The nanobody covers a patch of helix, strand and loop on a ribosomal-protein-alanine acetyltransferase from Lactobacillales, where valines and tyrosines lie among charged side chains. All structures and binding effects described here are computed, and none has been measured.

Target: MKPVIEKMTQKSAVIVAQWHYPDEYSFYDMVADPEDYQELMDEEKRGDGYYQVTQSGMLIGFFVVEKTDRQEVVEVGLGMAPELTGQGNGLEFVKIILKYISRVTGSKKVLFDVAKFNIRAQKLYQKIGFEVVNYHEQKTNGGIYPFVLMAKSI

Starting nanobody: QVQLQESGGGLVQAGGSLRLSCTTSGFLSSVNIVSWFRQAPGEEREFVGAIMLLLGPTDYADSVKGRFTISRDNAKNTFYLQMNSLKTEDTAVYYCAAGNLRLDDEISDVGMDYWGQGTQVTVSS

Backbone model:
């Protein structure tokens, strides 16, 4: 059954807020960053950019689209349900999201800002056609951590 | 809940211009597209144009492309349909609608969750 992409509901936001990833990937838990958690949980603060992905009635993931200072370029964060990660689901998940973003934003380029430790995600994005743009440090999760900015024309 | 109210309809001569307004209330966070449709007497309701809310790209039916323009004024919670070079076949009740574009779906009235009451546009020869 094809996945369905929709604006995130409060019900799904509550579910995403409770997700826990194993080991080092707990870095991506919503509770690890109080500002992200508050933004997710408040419908007004979520605004226009939060989307859910469901399949067969089950929430399989989400993504967030953020504007950049260039109209044709968006930054995207995404996450799969923890039980689906590490099982070969990522390729199709990312591809369908990129198709949707292209349609609903008209953007020509997508940026992913990926934690440097997350080699699995970086390799997946390179396989899809993303290229490294730069390396930088980001204040998040109560600290400062190295990140890799990756980009793809869509 | 999103509520929509159209205004600006009226009588105009062919070749003229008219601007319709769609004033919104409530949080638009539940929708990602605002569309204009129209319906002439005895005809099916047809797509006119749409604006995607996040970055504002627009799309138009072939019959109005180049003549009609959709814009948004966030400060006034209002969407505009600027109609130029009007023809008698543009005579219709015009509706604004809001909803969510799904993957692979065409923009159609079936996909719209919220509708305004409509405003009459009459183009005389």
């Amino acid at each position: 059954m094809k996945p369905v992409i929709e604006k995130m509901t409060q019900k799904s936001a509550v579910i995403v807020a409770q997700w826990h990833y194993p080991d080092e990937y707990s870095f991506y838990d919503m509770v690890a960053d109080p500002e992200d958690y508050q933004e997710l949980m408040d419908e007004e603060k979520r605004g226009d950019g939060y989307y859910q992905v469901t399949q067969s009635g089950m929430l399989i993931g989400f993504f967030v689209v953020e504007k950049t200072d260039r109209q044709e370029v968006v930054e995207v964060g995404l996450g799969m349900a923890p039980e689906l990660t590490g099982q070969g689901n990522g390729l199709e998940f990312v591809k369908i999201i990129l198709k949707y973003i292209s349609r609903v934003t008209g953007s020509k380029k997508v940026l992913f800002d990926v934690a440097k430790f997350n080699i699995r995600a970086q390799k997946l994005y390179q396989k899809i056609g993303f290229e490294v743009v730069n390396y930088h440090e980001q204040k998040t999760n109560g600290g400062i951590y190295p990140f890799v900015l990756m980009a793809k024309s869509i | 809940q999103v509520q929509l109210q159209e205004s600006g309809g009226g009588l105009v001569q062919a070749g003229g211009s008219l601007r319709l307004s769609c004033t919104t209330s409530g949080f638009l966070s539940s929708v990602n597209i605002v569309s204009w449709f129209r319906q002439a007497p005895g005809e099916e309701r047809e797509f006119v144009g749409a604006i995607m809310l996040l970055l504002g790209p627009t799309d138009y039916a072939d019959s109005v492309k180049g003549r009609f323009t959709i814009s948004r004024d966030n400060a006034k919670n209002t969407f505009y349909l600027q109609m130029n070079s009007l023809k008698t076949e543009d005579t219709a009740v015009y509706y604004c609608a809001a909803g969510n574009l799904r993957l692979d779906d065409e923009i159609s009235d079936v996909g719209m969750d919220y509708w305004g009451q409509g405003t009459q546009v009459t183009v005389s020869s």

Numbering runs sequentially along each chain, without an antibody scheme. Each mutant is built on and compared with the incumbent, the best design so far. Substituted residues belong to the binder, and the partners they touch belong to the target.

Q: In CDR3, Leu103 rests against Lys99 and Tyr100, and Asp105 has a backbone hydrogen bond to Arg103. True or false: Leu103 to Ile with Asp105 to Glu costs binding.

A: True, predicted binding falls. No reliable complex emerges, so the cause is unclear.

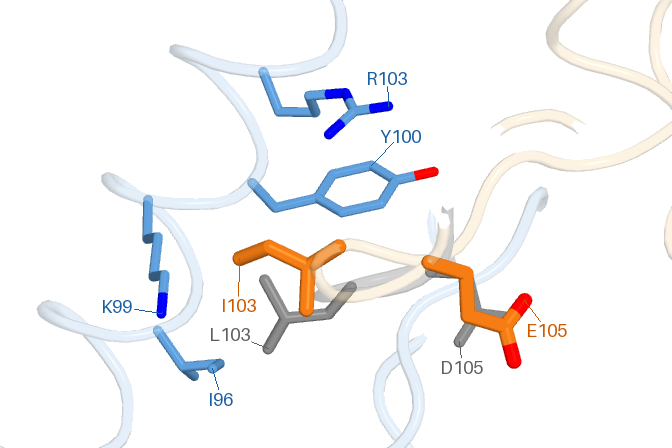
Leu103 to Ile and Asp105 to Glu near target Lys99, Tyr100 and Arg103, with old side chains gray, new ones orange and target residues blue. Only one of the repeated predictions is pictured each time, with dashes for its possible hydrogen bonds; the text follows the consensus of the predictions, so the two can differ.

Q: Asn32 in CDR1 touches Lys7 and hydrogen-bonds to Tyr51 and Tyr100; Leu55 in CDR2 meets Lys67, Val74 and Thr105. Does Asn32 to Leu with Leu55 to Gln gain or lose affinity?

A: It loses much of its predicted affinity and cannot be placed confidently. Leucine's side chain cannot hydrogen-bond, and glutamine may suit a nonpolar contact poorly.

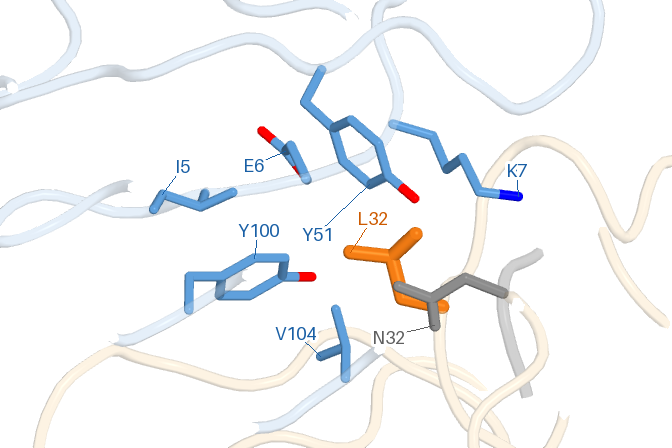
Asn32 to Leu near target Lys7, Tyr51 and Tyr100.

Q: Pro57 joins Leu55 against Thr105. If only better binders qualify, does Leu55 to Thr with Pro57 to Gly?

A: It doesn't; modelled binding drops sharply, leaving no dependable pose. Smaller side chains and a looser loop may be responsible.

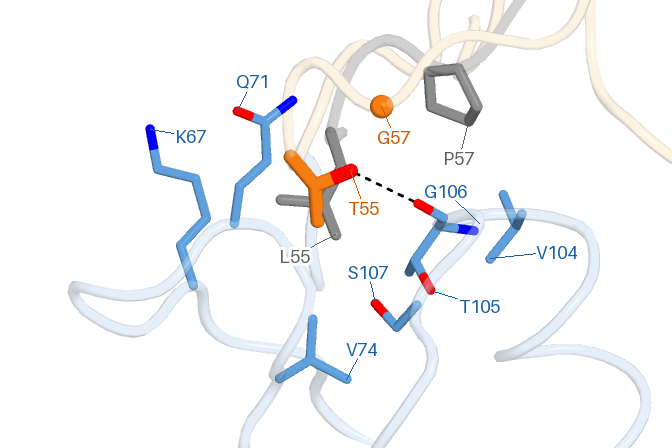
Leu55 to Thr and Pro57 to Gly near target Lys67, Val74 and Thr105.

Q: Ser29 and Asn32 engage Lys7, Met52 touches Val104, and Leu54 meets Asp48, Val65 and Lys67. Is combining Ser29 to Asp, Asn32 to Thr, Met52 to Ile and Leu54 to Asp a predicted improvement?

A: No, a large step backward, with placement uncertain. Repulsion between binder Asp54 and target Asp48 is one possible contributor.

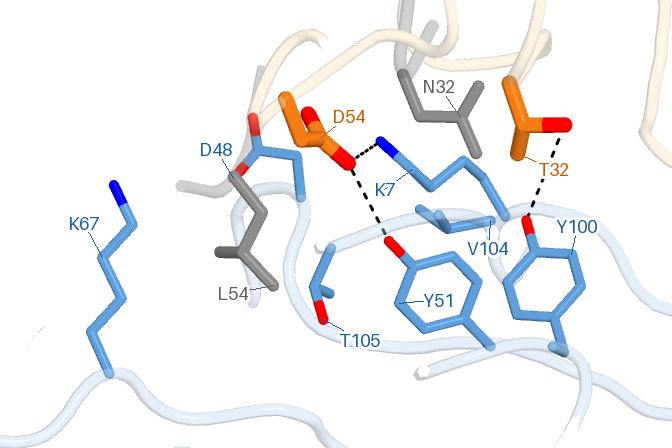
Leu54 to Asp and Asn32 to Thr near target Lys7, Asp48 and Tyr51.

Q: Leu55 lies against Lys67, Val74 and Thr105, and Pro57 against Thr105. Does Leu55 to Phe with Pro57 to Arg improve or worsen binding?

A: It improves predicted binding and becomes the incumbent. Phe55 additionally reaches Val65 and Glu66, while Arg57 adds a hydrogen bond to the Arg103 backbone. These gains may outweigh backbone bonds lost at binder Ser29 and Leu54.

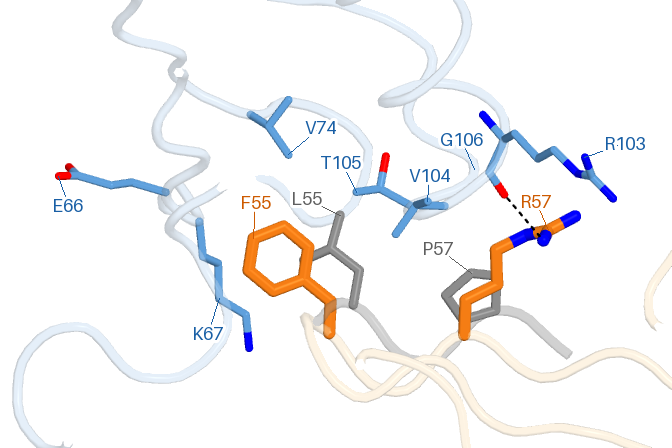
Leu55 to Phe and Pro57 to Arg near target Glu66, Val74 and Arg103.

Q: With Phe55 and Arg57 making those contacts, how does Phe55 to Ala with Arg57 to Lys look?

A: Poor; computed binding deteriorates. Lys57 preserves arginine's contacts, but Ala55 reaches only Thr105, which suggests that lost packing matters.

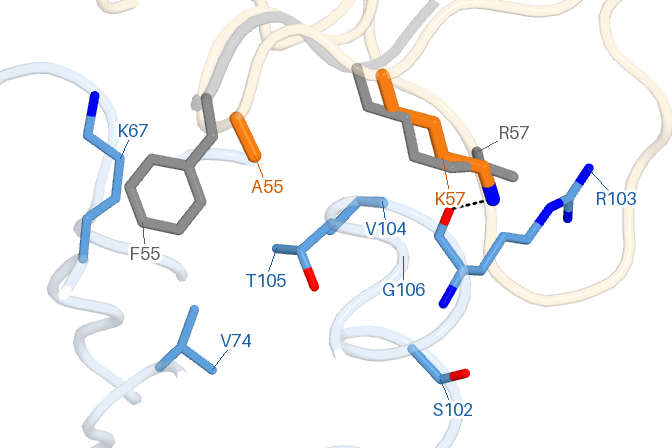
Phe55 to Ala and Arg57 to Lys near target Val74, Arg103 and Thr105.

Q: In CDR3, Asn100 grazes Glu6 and Lys7, and Asp104 hardly reaches Lys2 and Arg103. True or false: Asn100 to Gln with Asp104 to Tyr costs binding.

A: False; predicted binding rises, and both substitutions carry forward. Gln100 lies against Glu6 and hydrogen-bonds to the Lys7 backbone, while Tyr104 settles on Lys2. The longer side chains probably close gaps.

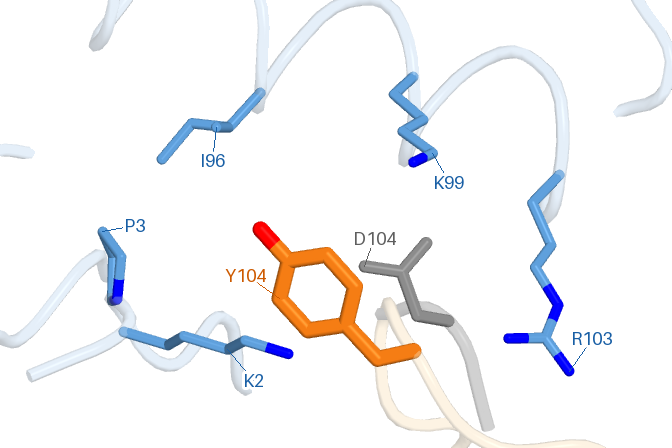
Asp104 to Tyr near target Lys2, Lys99 and Arg103.

Q: Met52 touches Val104, while Arg57 bonds to the Arg103 backbone and meets Thr105. Does Met52 to Leu with Arg57 to Pro gain or lose affinity?

A: It loses predicted affinity. Both positions keep their packing, but proline gives up the hydrogen bond, and binder framework Arg72 loses its salt bridge to target Asp48. Either loss could contribute.

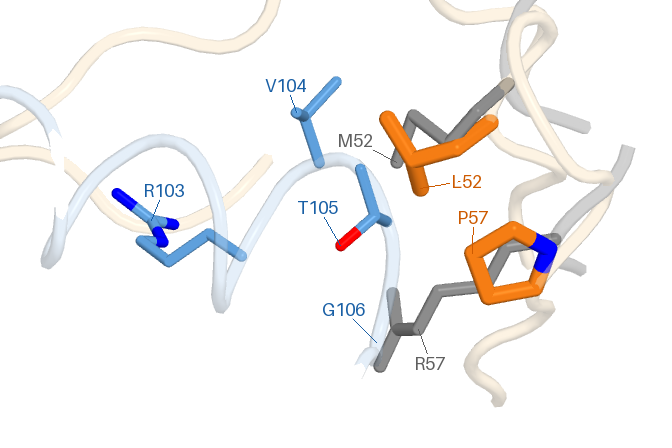
Met52 to Leu and Arg57 to Pro near target Arg103, Val104 and Thr105.

Q: Asn32 bonds to Tyr100, Leu53 skims Asp48, Arg102 forms a salt bridge with Glu6, and Leu103 nestles against Ile96, Lys99 and Tyr100. Does combining Asn32 to Asp, Leu53 to Phe, Arg102 to Tyr and Leu103 to Phe qualify as an advance?

A: It doesn't; expected binding plunges, and no convincing pose remains. Removing the charge pair or crowding the target helix might explain it.

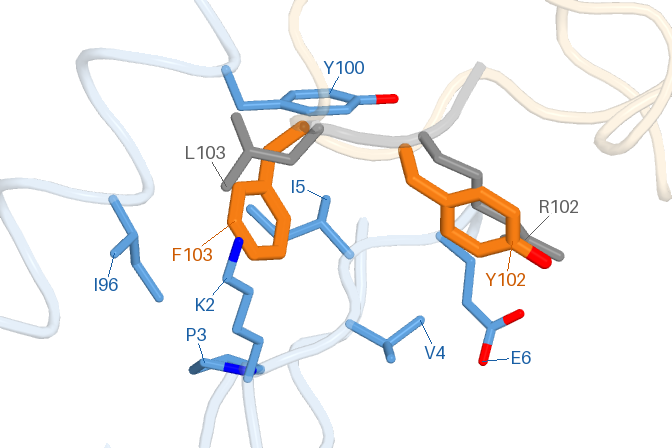
Arg102 to Tyr and Leu103 to Phe near target Glu6, Ile96 and Tyr100.

Q: Leu53 skims Asp48; Leu101 touches Arg103 and Val104 and has a backbone bond to Tyr100. Is Leu53 to Trp with Leu101 to Val a predicted improvement?

A: No, a step backward. Trp53 leans on Asp48 and Val101 keeps leucine's partners, but the binder's Arg72 salt bridge and some CDR2 packing disappear, perhaps displaced by the bulky ring.

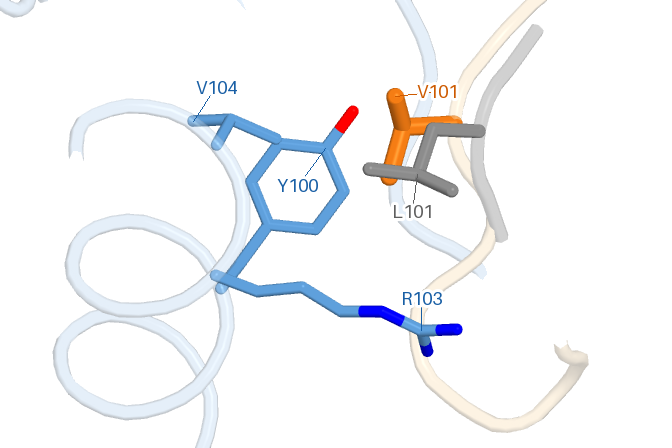
Leu101 to Val near target Tyr100, Arg103 and Val104.

Q: Val31 in CDR1 has a backbone bond to Lys7, and Leu101 sits against Arg103 and Val104. Does Val31 to Asp with Leu101 to Met improve or worsen binding?

A: It greatly worsens modelled binding. Without a trustworthy complex, the contacts cannot say why.

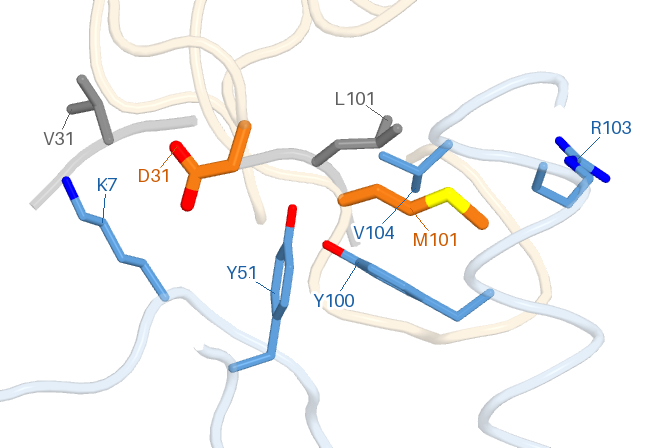
Val31 to Asp and Leu101 to Met near target Lys7, Tyr100 and Val104.

Q: Leu28 in CDR1 has a backbone bond to Lys7, and Phe55 spreads across the patch around Val74. How does Leu28 to Asp with Phe55 to Val look?

A: Very poor; predicted binding deteriorates sharply. Asp28 finds no lasting partner, Val55 retains only Thr105, and the binder shifts, losing its Val31 bond to target Lys7. Both loops seem to lose their footing.

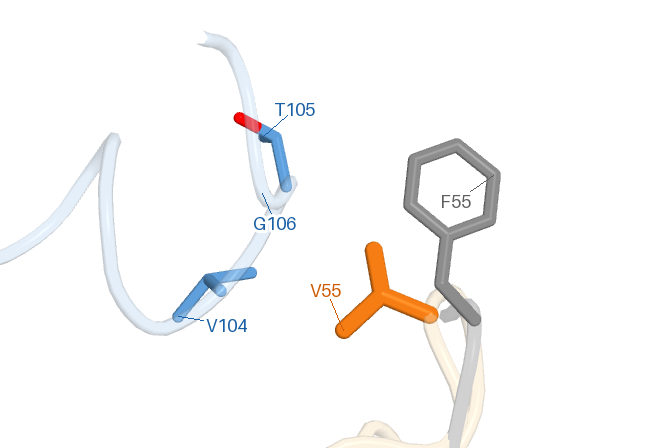
Phe55 to Val near target Val104 and Thr105, with the old binder laid onto the new pose.

Q: Leu53 grazes Asp48, and Arg102 pairs with Glu6. True or false: Leu53 to Asp with Arg102 to Thr costs binding.

A: True, and the predicted loss is large. Asp53 puts negative charge beside Asp48, while Thr102 keeps a backbone bond to Arg103 but loses Glu6. Both changes plausibly spoil the charge match.

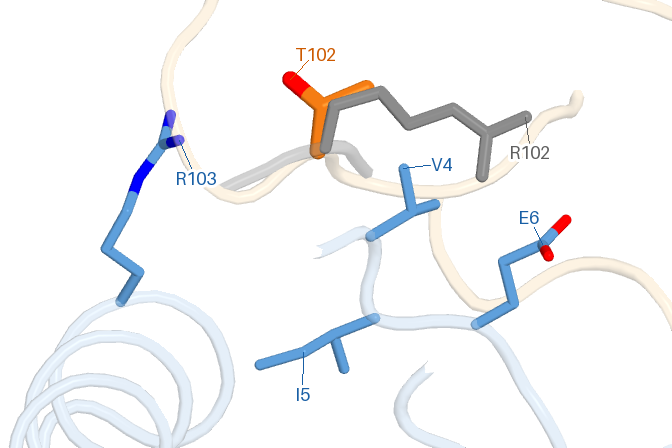
Arg102 to Thr near target Glu6 and Arg103.

Q: Val31 and Gln100 bond to Lys7, while Met52 and Leu101 touch Val104. Does combining Val31 to Gln, Met52 to Val, Gln100 to Tyr and Leu101 to Val gain or lose affinity?

A: Computed affinity falls steeply. The binder's placement is too uncertain to blame any one substitution.

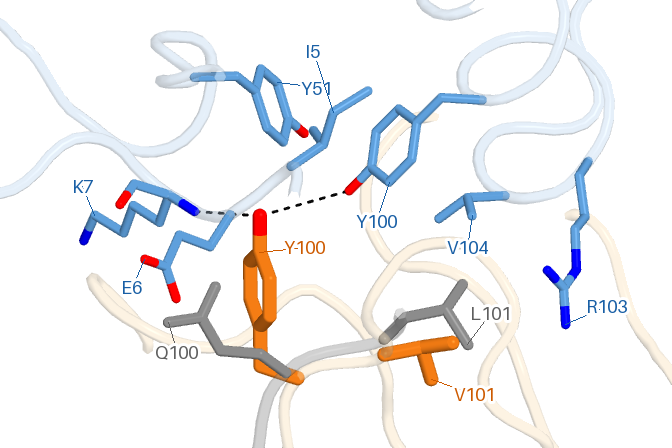
Gln100 to Tyr and Leu101 to Val near target Glu6, Lys7 and Val104.

Q: Met52 touches Val104, Phe55 covers the Val74 patch, and Arg57 bonds to Arg103, which CDR3's Glu106 scarcely reaches. Does combining Met52 to Leu, Phe55 to Met, Arg57 to Pro and Glu106 to Asp qualify as an advance?

A: It qualifies; predicted binding rises, making this the incumbent. Leu52 meets Val104, Met55 meets Lys67, Val74 and Thr105, Pro57 touches Thr105, and Asp106 has no stable partner. Binder Ser29, Asn32 and Leu54 regain hydrogen bonds to target Lys7, Tyr51 and Lys67, respectively. Since Leu52 and Pro57 lose as a pair, Met55, Asp106 or both appear to tip the balance, perhaps because flexible methionine lets the loops settle.

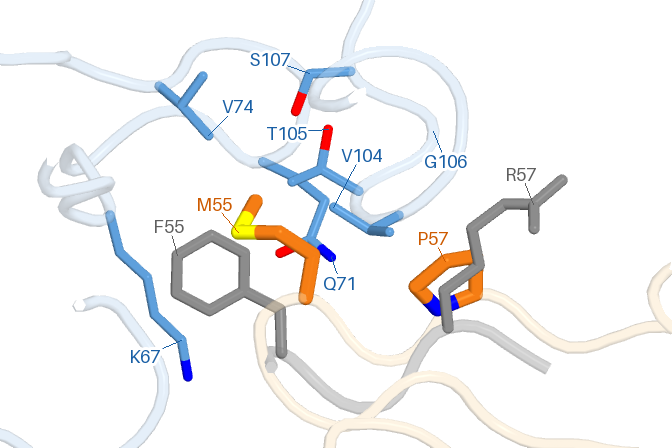
Phe55 to Met and Arg57 to Pro near target Lys67, Val74 and Thr105.

Q: Val31 has its backbone bond to Lys7, and Met55 rests on Lys67, Val74 and Thr105. Is Val31 to Glu with Met55 to Leu a predicted improvement?

A: No, a large step backward. Both positions keep their partners, but binder Ser29 and Asn32 lose their bonds to target Lys7 and Tyr51, suggesting a disturbed CDR1.

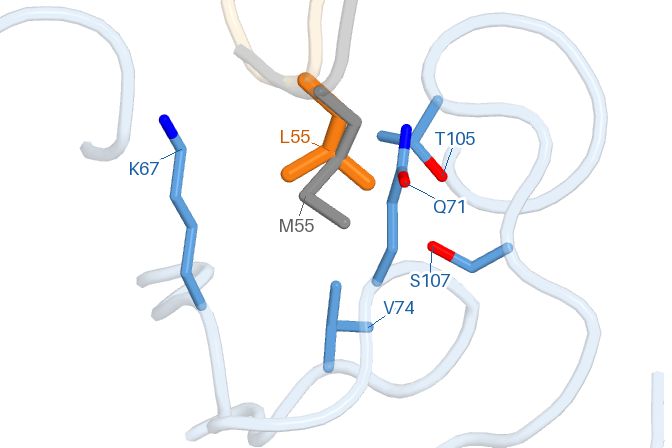
Met55 to Leu near target Lys67, Val74 and Thr105.

Q: Leu52 touches Val104, and Asp105 has a backbone bond to Arg103. Does Leu52 to Met with Asp105 to Leu improve or worsen binding?

A: It greatly worsens predicted binding. Those contacts persist, so they explain little. Losing the binder's Arg72 salt bridge, or negative charge near target Arg103, may contribute.

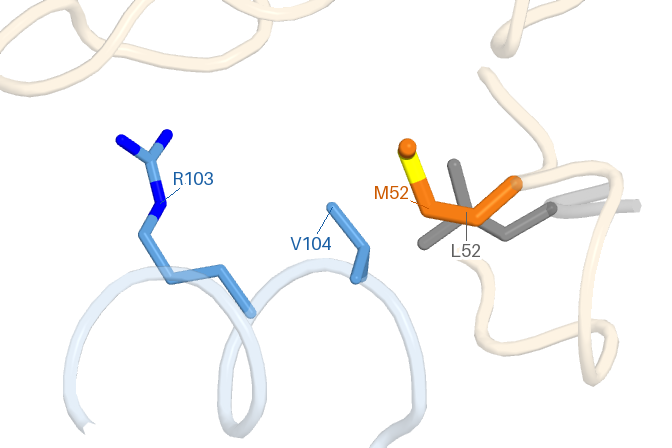
Leu52 to Met near target Arg103 and Val104.

The best design overall carries Met52 to Leu, Leu55 to Met, Asn100 to Gln, Asp104 to Tyr and Glu106 to Asp. It is predicted to bind far better than the start, with moderate confidence in its modelled interface.

Final nanobody: QVQLQESGGGLVQAGGSLRLSCTTSGFLSSVNIVSWFRQAPGEEREFVGAILLLMGPTDYADSVKGRFTISRDNAKNTFYLQMNSLKTEDTAVYYCAAGQLRLYDDISDVGMDYWGQGTQVTVSS

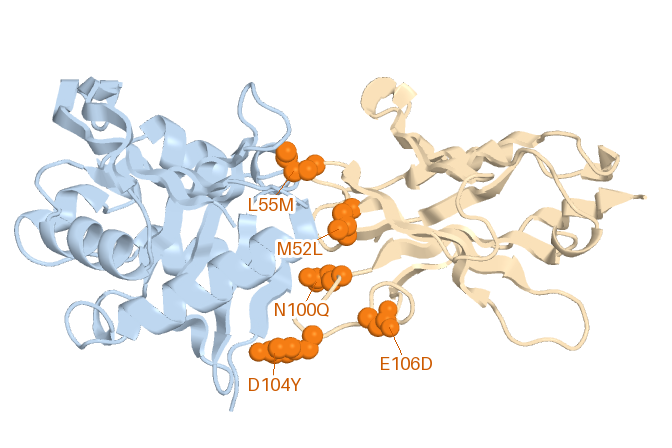
The final complex, with the target pale blue, the binder pale orange and side chains that differ from the start as orange spheres.

The predictions favor a binder that engages this target with all three loops, although no mutant tests a substitution alone. In CDR1, they favor backbone bonds from Ser29 and Val31 to target Lys7, and an amide at position 32 for target Tyr51 and Tyr100. In CDR2, they favor nonpolar packing: Leu52 on target Val104, Leu54 on Val65, and a sizeable hydrophobic residue at 55, such as methionine or phenylalanine, on the Val74 patch. Proline or arginine can serve at 57, depending on the accompanying residues.

In CDR3, the favored arrangement has Gln100 reaching target Lys7, Arg102 pairing with Glu6, leucines at 101 and 103 against the helix, Tyr104 on Lys2, and Asp105 beside Arg103. The predictions discourage small or polar residues at binder position 55, acids at 28 or 31, acids at 53 or 54 beside target Asp48, and changes that break the salt bridges of binder Arg72 and Arg102.